# Reading a nanobody's interface with a ribosomal subunit interface protein

The target, a ribosomal subunit interface protein from Bacteroidota: MQIYIHSVRFDAEKKLINFINKKMEKLIKFDDELISSDVFLRIENSTDKSNKLVEVKINSGFKELFASKKRETFEEAVDNVQEILIRLVKKNKQKKRST

The starting binder, a 126-residue nanobody: EVQLVESGGGVVQPGGSLRLSCAASGFTFSDYDMHWVRQAPGKGPEWVSSINWYGGITLYADSVKGRFTISRDNSKNTLYLQMNSLRPEDTALYYCARTSADGGFLTDDTDYFDYSSQGTLVTVSS

Predicted structure:
């Protein structure tokens, strides 16, 4: 699976990029036919501590999968998005089989 | 209570345009991803388009890509669908929907919505 990371109006640290790549690569364990993932990172300009936004769009070759979370750190948001995406990948695979 | 009220449906000739609106109340509209769904006579629901909570990410069914544009105005709590180059197969009841509290969704799947409007009929015929 190809993983594209987009940091919107900031430069993401290499450590964060490596973390995201590792987390997204684990999705292949549940469906090895996933084509690509677009990961969007944004910092909201506010005084709210939970201002790190992660949005992920997955091209599965069948349906597109989408999940997003806003947390105090990008790492926390990525972890939460991964949990959602694992559930969606499993459901998408079941729907692919019944098509 | 959550309310979604759509408008802008009607009868239009092939190649024509319509703009649908969906007015939201009873929840913080700017916190939710929003969707358009359609149901043709005698068929099941078909996902049409989605837009994320701040309007930066849009998704479209292959059948409508390049012809339909989803947008939102969070200051007016309103979701829009601009439909251009309409075809007879676009004839359907169109309704707007909100993502469930669970978060996340699959394109071409309507299982992830917790509230939807009643719908506005769009008829494309000569």
């Amino acid at each position: 699976m190809q993983i594209y990371i987009h940091s919107v109006r900031f430069d993401a640290e290499k450590k964060l990029i490596n973390f995201i790549n590792k987390k997204m690569e684990k999705l292949i364990k549940f469906d090895d036919e996933l084509i690509s993932s677009d990961v969007f990172l944004r910092i909201e300009n506010s005084t709210d501590k939970s201002n790190k936004l992660v949005e992920v769009k997955i091209n599965s070759g069948f349906k597109e999968l989408f999940a997003s979370k806003k947390r105090e750190t990008f790492e926390e948001a990525v972890d939460n998005v991964q949990e959602i995406l694992i559930r969606l990948v499993k459901k998408n695979k079941q729907k692919k089989r019944s098509t | 209570e959550v309310q979604l009220v759509e408008s802008g449906g009607g009868v239009v000739q092939p190649g024509g345009s319509l703009r649908l609106s969906c007015a939201a109340s009873g929840f913080t509209f700017s916190d939710y991803d929003m969707h358009w769904v359609r149901q043709a006579p005698g068929k099941g629901p078909e996902w049409v388009s989605s837009i994320n909570w701040y309007g930066g990410i849009t998704l479209y069914a292959d059948s409508v890509k390049g012809r339909f544009t989803i947008s939102r105005d969070n200051s007016k709590n309103t979701l829009y669908l601009q439909m251009n180059s309409l075809r007879p197969e676009d004839t359907a009841l169109y309704y707007c929907a909100r993502t469930s509290a669970d978060g996340g969704f699959l394109t071409d799947d309507t299982d992830y919505f917790d509230y939807s409007s009643q719908g506005t009929l769009v008829t494309v015929s000569s």

The site spans the target's strands, including Glu64 through Arg71, and a helix bearing Leu88, Lys91 and Lys95. Numbering runs sequentially along each chain, without an antibody scheme. Every structure and binding effect here is computed rather than measured. Each variant is compared with its parent, the best design so far, and only improvements carry forward.

## 1. Asp33Phe

Does Asp33Phe improve on the parent's binding?

Result: Yes, predicted binding improves, and this variant becomes the parent. Aspartate only grazes the target's Phe66 and Ser68, whereas phenylalanine rests against both, plausibly because its ring suits an aromatic neighbour. Binder Asp102 also gains salt bridges to target Lys69 and Arg71, although some helix contacts lapse.

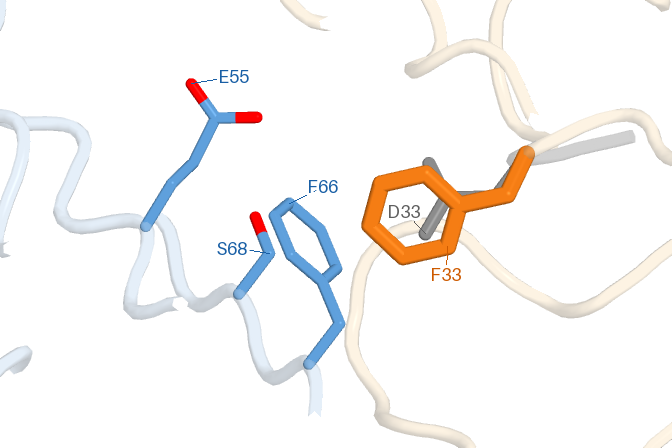
Asp33Phe near target Glu55, Phe66 and Ser68, with the old side chain gray, the new orange and target residues blue. In every panel, a dashed line is a polar contact in that particular model; the text goes by what most predictions agree on, which may be fewer bonds.

## 2. Asp109Asn

Does Asp109Asn tend to improve or spoil binding?

Result: It tends to spoil predicted binding. Aspartate forms salt bridges with the target's Lys91 and Lys95, while asparagine hardly meets them. The side chains are similar in size, so the missing charge is the likely cause.

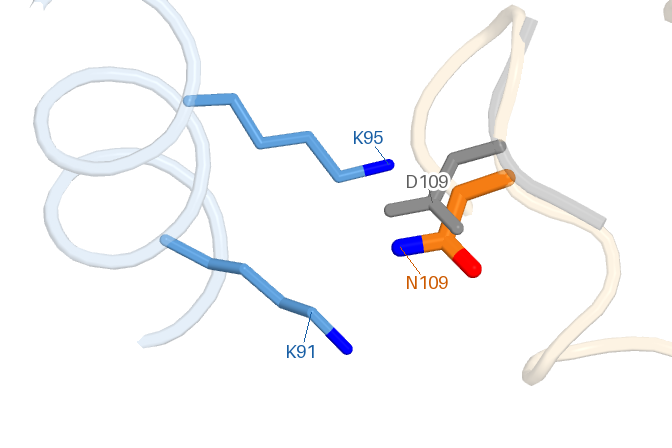
Asp109Asn beside target Lys91 and Lys95.

## 3. Asp102Glu

With Asp102Glu, is binding tightened or loosened?

Result: Seemingly neither in the prediction, so aspartate stays. Glutamate keeps the salt bridge to target Arg71, loses the one to Lys69, and hydrogen-bonds to the backbone of Lys70. The longer acid appears to make a roughly even trade.

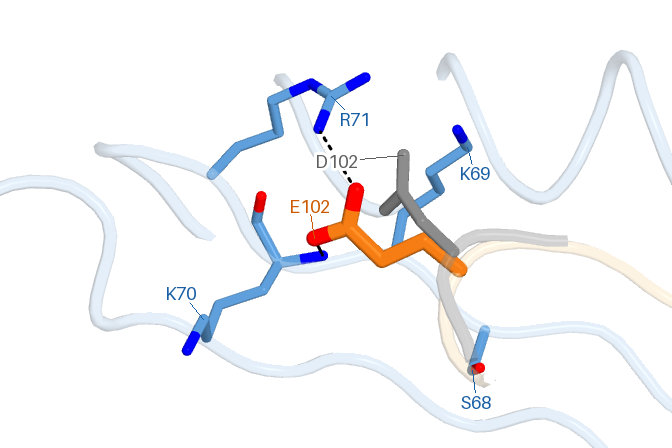
Asp102Glu with target Lys69, Lys70 and Arg71.

## 4. Thr107Tyr

Is Thr107Tyr worth synthesizing for tighter binding?

Result: No, it is predicted to bind worse. Threonine hydrogen-bonds to the backbone of target Glu64 through both its own backbone and its hydroxyl. Tyrosine lies against target Lys63 and Glu64 without those bonds, suggesting that the ring disturbs the pairing.

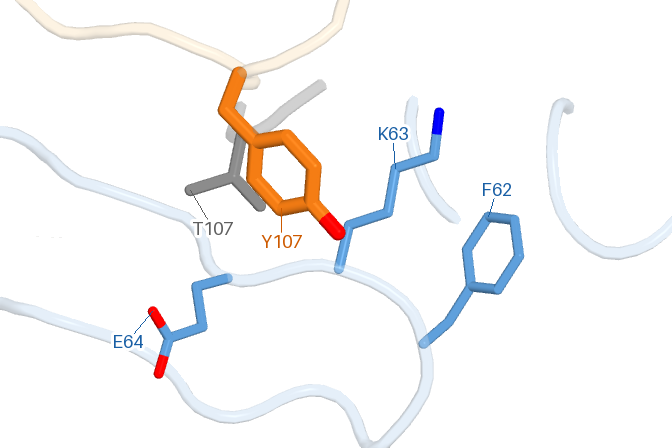
Thr107Tyr near target Phe62, Lys63 and Glu64.

## 5. Trp53Tyr

What does Trp53Tyr do to target engagement?

Result: Stronger engagement is predicted, and Tyr53 joins Phe33 in the parent. Tyrosine preserves tryptophan's packing against the target's Glu44 and Leu53 and adds a hydrogen bond to Glu44. A hydroxyl is a good partner for a carboxylate, which probably explains the gain.

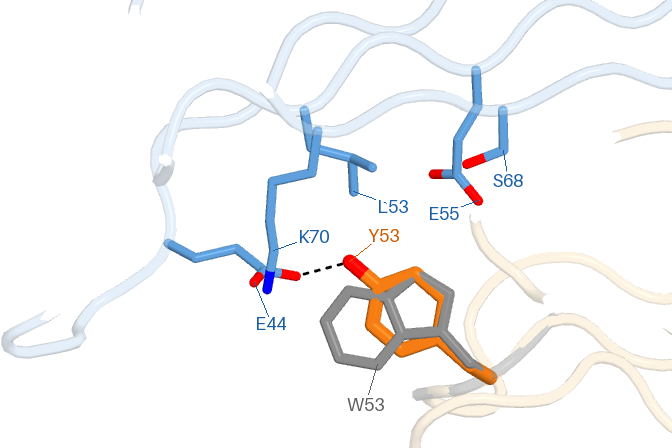
Trp53Tyr among target Glu44, Leu53 and Glu55.

## 6. Leu106His

Compared with the parent, does Leu106His bind better?

Result: No, predicted binding declines. Leucine nestles among target Leu65, Leu88, Lys91 and Asn92. Histidine reaches target Lys63 and hydrogen-bonds to Asn92, but leaves Leu88 and Lys91. A polar ring seems a poor exchange for nonpolar packing against the helix.

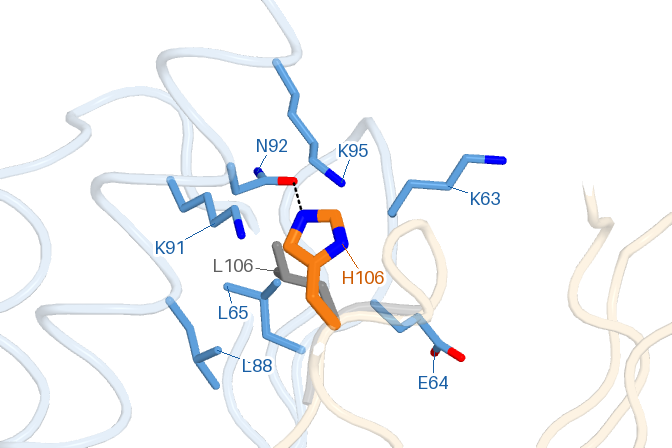
Leu106His among target Leu65, Leu88, Lys91 and Asn92.

## 7. Thr107Asn

Does Thr107Asn help or harm binding?

Result: It is predicted to harm it. Asparagine retains threonine's hydrogen bonds and packing with target Glu64, so the local contacts do not explain the decline. Farther away, binder Asp109 stops packing against target Lys95.

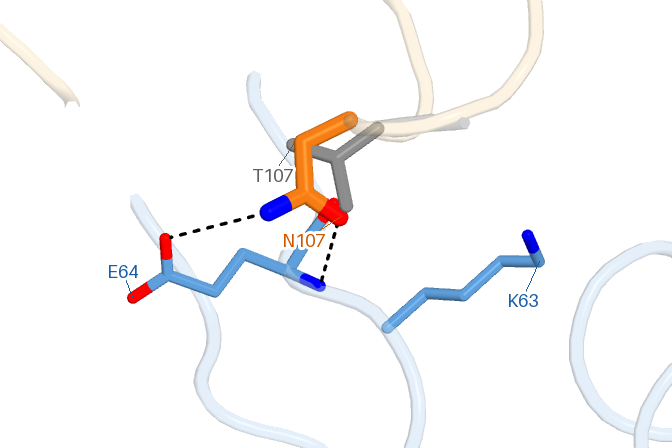
Thr107Asn beside target Lys63 and Glu64.

## 8. Thr107Gln

Does Thr107Gln tighten or loosen binding?

Result: It loosens it, by the look of the model. Glutamine keeps the bonds to target Glu64 and even adds contact with Lys63, while binder Asp109 again loses its packing against target Lys95. Threonine's branched shape may favor the extended backbone here, but the contacts cannot establish that.

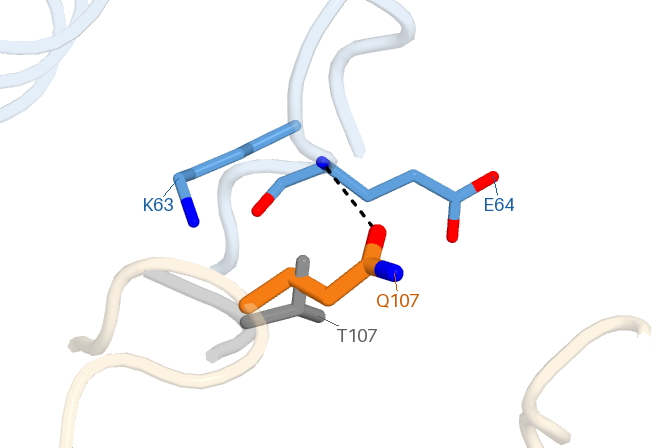
Thr107Gln beside target Lys63 and Glu64.

## 9. Tyr112Glu

If the goal is tighter binding, is Tyr112Glu worth making?

Result: No, weaker binding is expected. Tyrosine leans on the target's Leu88 and Lys91. Glutamate still touches Leu88 and forms salt bridges with target Arg87 and Lys91, yet binder Tyr54, Ala101 and Asp102 lose contacts on the strands. The new charge pairs apparently cannot repay those losses and the missing ring.

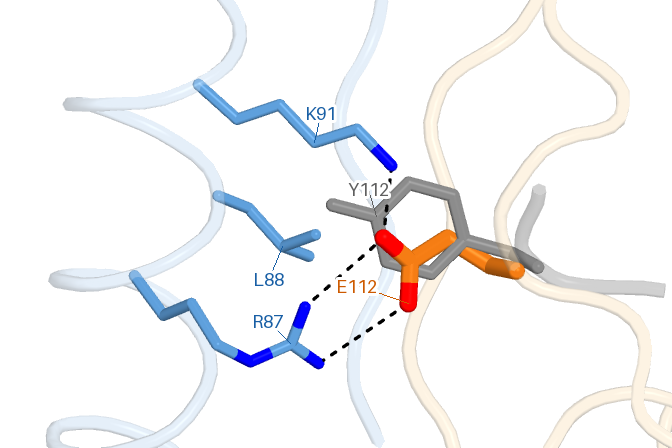
Tyr112Glu with target Arg87, Leu88 and Lys91.

## 10. Tyr112Leu

How does Tyr112Leu affect engagement?

Result: Far weaker engagement is predicted. Leucine keeps tyrosine's contact with target Lys91 but not with Leu88, and the salt bridge from binder Asp108 to target Lys63 disappears. Hydrophobicity alone seems insufficient without tyrosine's reach.

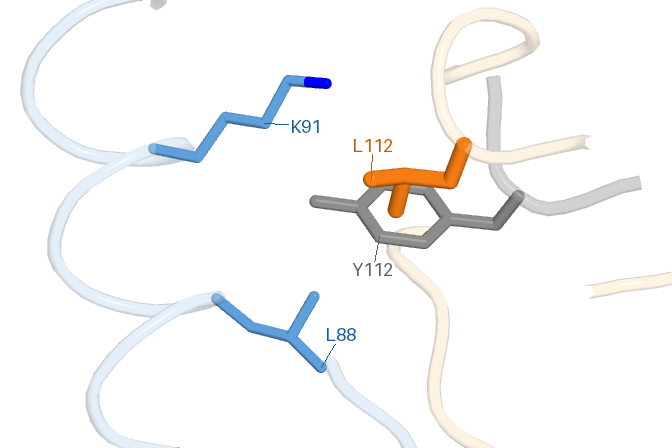
Tyr112Leu with target Leu88 and Lys91.

## 11. Asp102Tyr

Does the Asp102Tyr variant have improved binding?

Result: No, computed binding declines. In this parent, aspartate forms salt bridges with target Lys69 and Arg71 and hydrogen bonds with Lys69 and Lys70. Tyrosine replaces these with packing against target Leu53 and Lys70. Since glutamate is tolerated, negative charge is probably what matters.

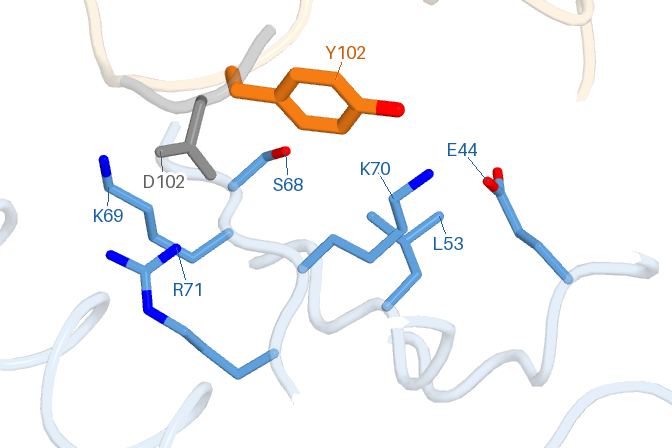
Asp102Tyr among target Leu53, Lys69, Lys70 and Arg71.

## 12. Phe105Trp

Is Phe105Trp likely to improve binding or spoil it?

Result: It is expected to spoil it. Both residues pair backbones with target Phe66 and pack against it, leaving no clear local explanation. Elsewhere, binder Tyr112 gains a hydrogen bond to target Lys91, and binder Asp109 loses packing against target Lys95.

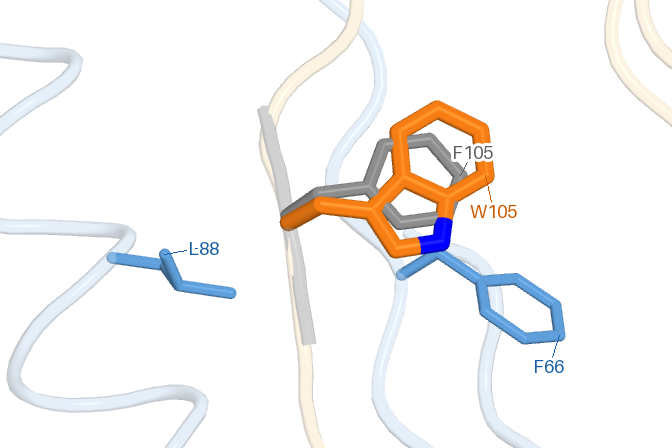
Phe105Trp near target Phe66 and Leu88.

## 13. Ile57Phe

With Ile57Phe, is binding tighter or looser?

Result: Much looser, as modelled. Both side chains touch the target's Phe40 and Phe66, but phenylalanine trades target Glu55 for Lys57. Binder Tyr54 also stops packing against Glu55, and binder Asp108 loses its salt bridge. The larger ring may unsettle its neighbours.

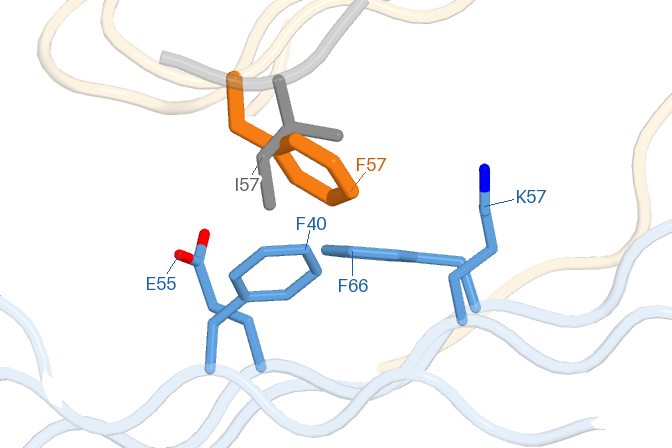
Ile57Phe among target Phe40, Glu55, Lys57 and Phe66.

## 14. Thr107Pro

Would Thr107Pro merit synthesis as a tighter binder?

Result: No, its predicted binding is worse. Proline still touches target Glu64 but forfeits threonine's hydrogen bonds. That fits its chemistry, since it has neither a backbone NH nor a hydroxyl.

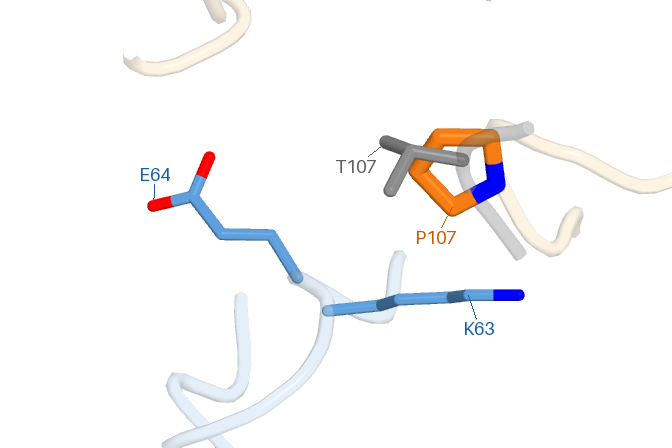
Thr107Pro beside target Lys63 and Glu64.

## 15. Gly103Asn

What is the consequence of Gly103Asn for engagement?

Result: Predicted engagement is far weaker. Glycine makes a backbone-to-backbone hydrogen bond with target Ser68, which asparagine merely brushes. Binder Phe33, Tyr53 and Asp102 lose contacts too. This close approach probably leaves little room for a side chain, or needs glycine's flexibility.

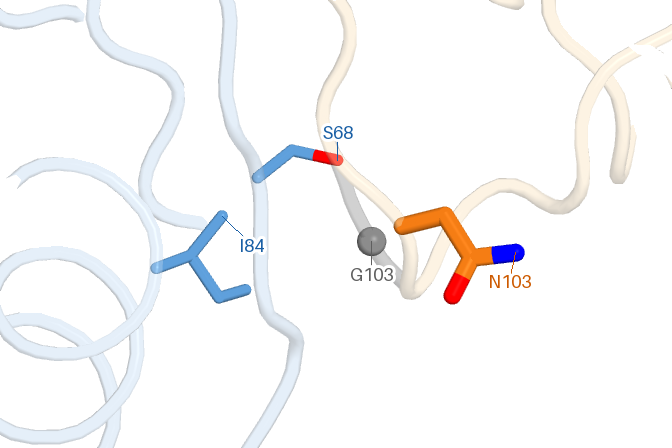
Gly103Asn near target Ser68 and Ile84.

## 16. Leu106Ile

Does Leu106Ile bind better than the parent?

Result: Yes, predicted binding improves, and the substitution is kept. Isoleucine holds leucine's contacts with target Leu65, Leu88, Lys91 and Asn92 and adds Lys63, although binder Asp109 loses packing against target Lys95. Histidine also reaches Lys63, so the advantage may lie in doing so while staying packed against the helix.

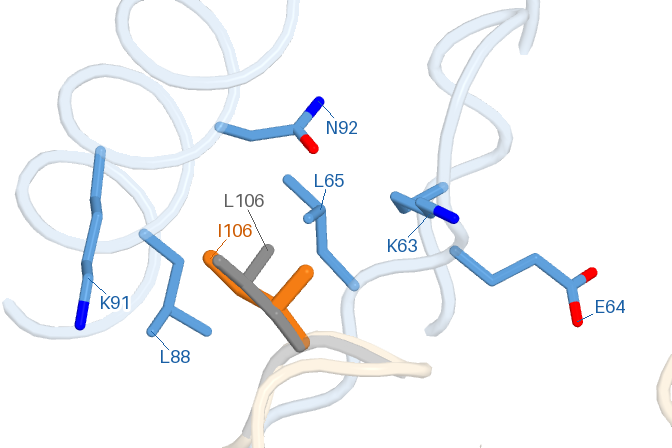
Leu106Ile among target Lys63, Leu65, Leu88, Lys91 and Asn92.

## What the target wants

The best design carries Asp33Phe/Trp53Tyr/Leu106Ile and is predicted to bind far better than the start, with a confidently modelled interface.

Its sequence: EVQLVESGGGVVQPGGSLRLSCAASGFTFSDYFMHWVRQAPGKGPEWVSSINYYGGITLYADSVKGRFTISRDNSKNTLYLQMNSLRPEDTALYYCARTSADGGFITDDTDYFDYSSQGTLVTVSS

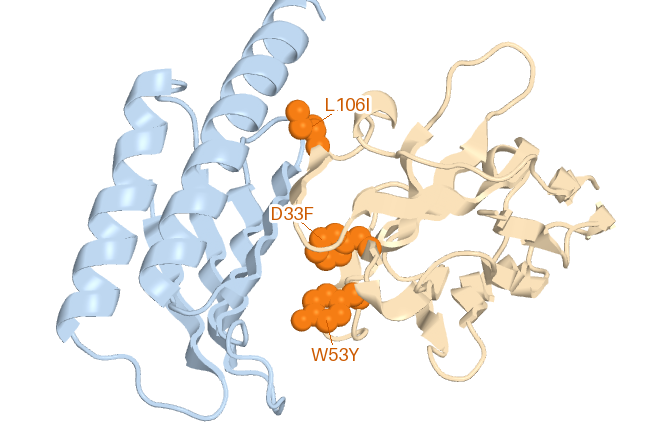
The final complex, with the target pale blue, the binder pale orange and the substituted side chains as orange spheres.

The predictions favor a binder loop that pairs its backbone with the target strand: Gly103 with Ser68, Phe105 with Phe66, and Thr107 with Glu64. Around it, they favor acids at binder positions 102 and 109, facing the target's Lys69 and Arg71, and its Lys91 and Lys95, respectively. For packing, they prefer binder Phe33 and Ile57 against target Phe66, binder Ile106 and Tyr112 against the helix, and binder Tyr53 offering a hydrogen bond to target Glu44.

They argue most strongly against giving the binder asparagine at 103, phenylalanine at 57 or leucine at 112. They also discourage removing those acidic charges, enlarging Phe105, putting a polar ring at 106 or replacing Thr107, even where its hydrogen bonds survive.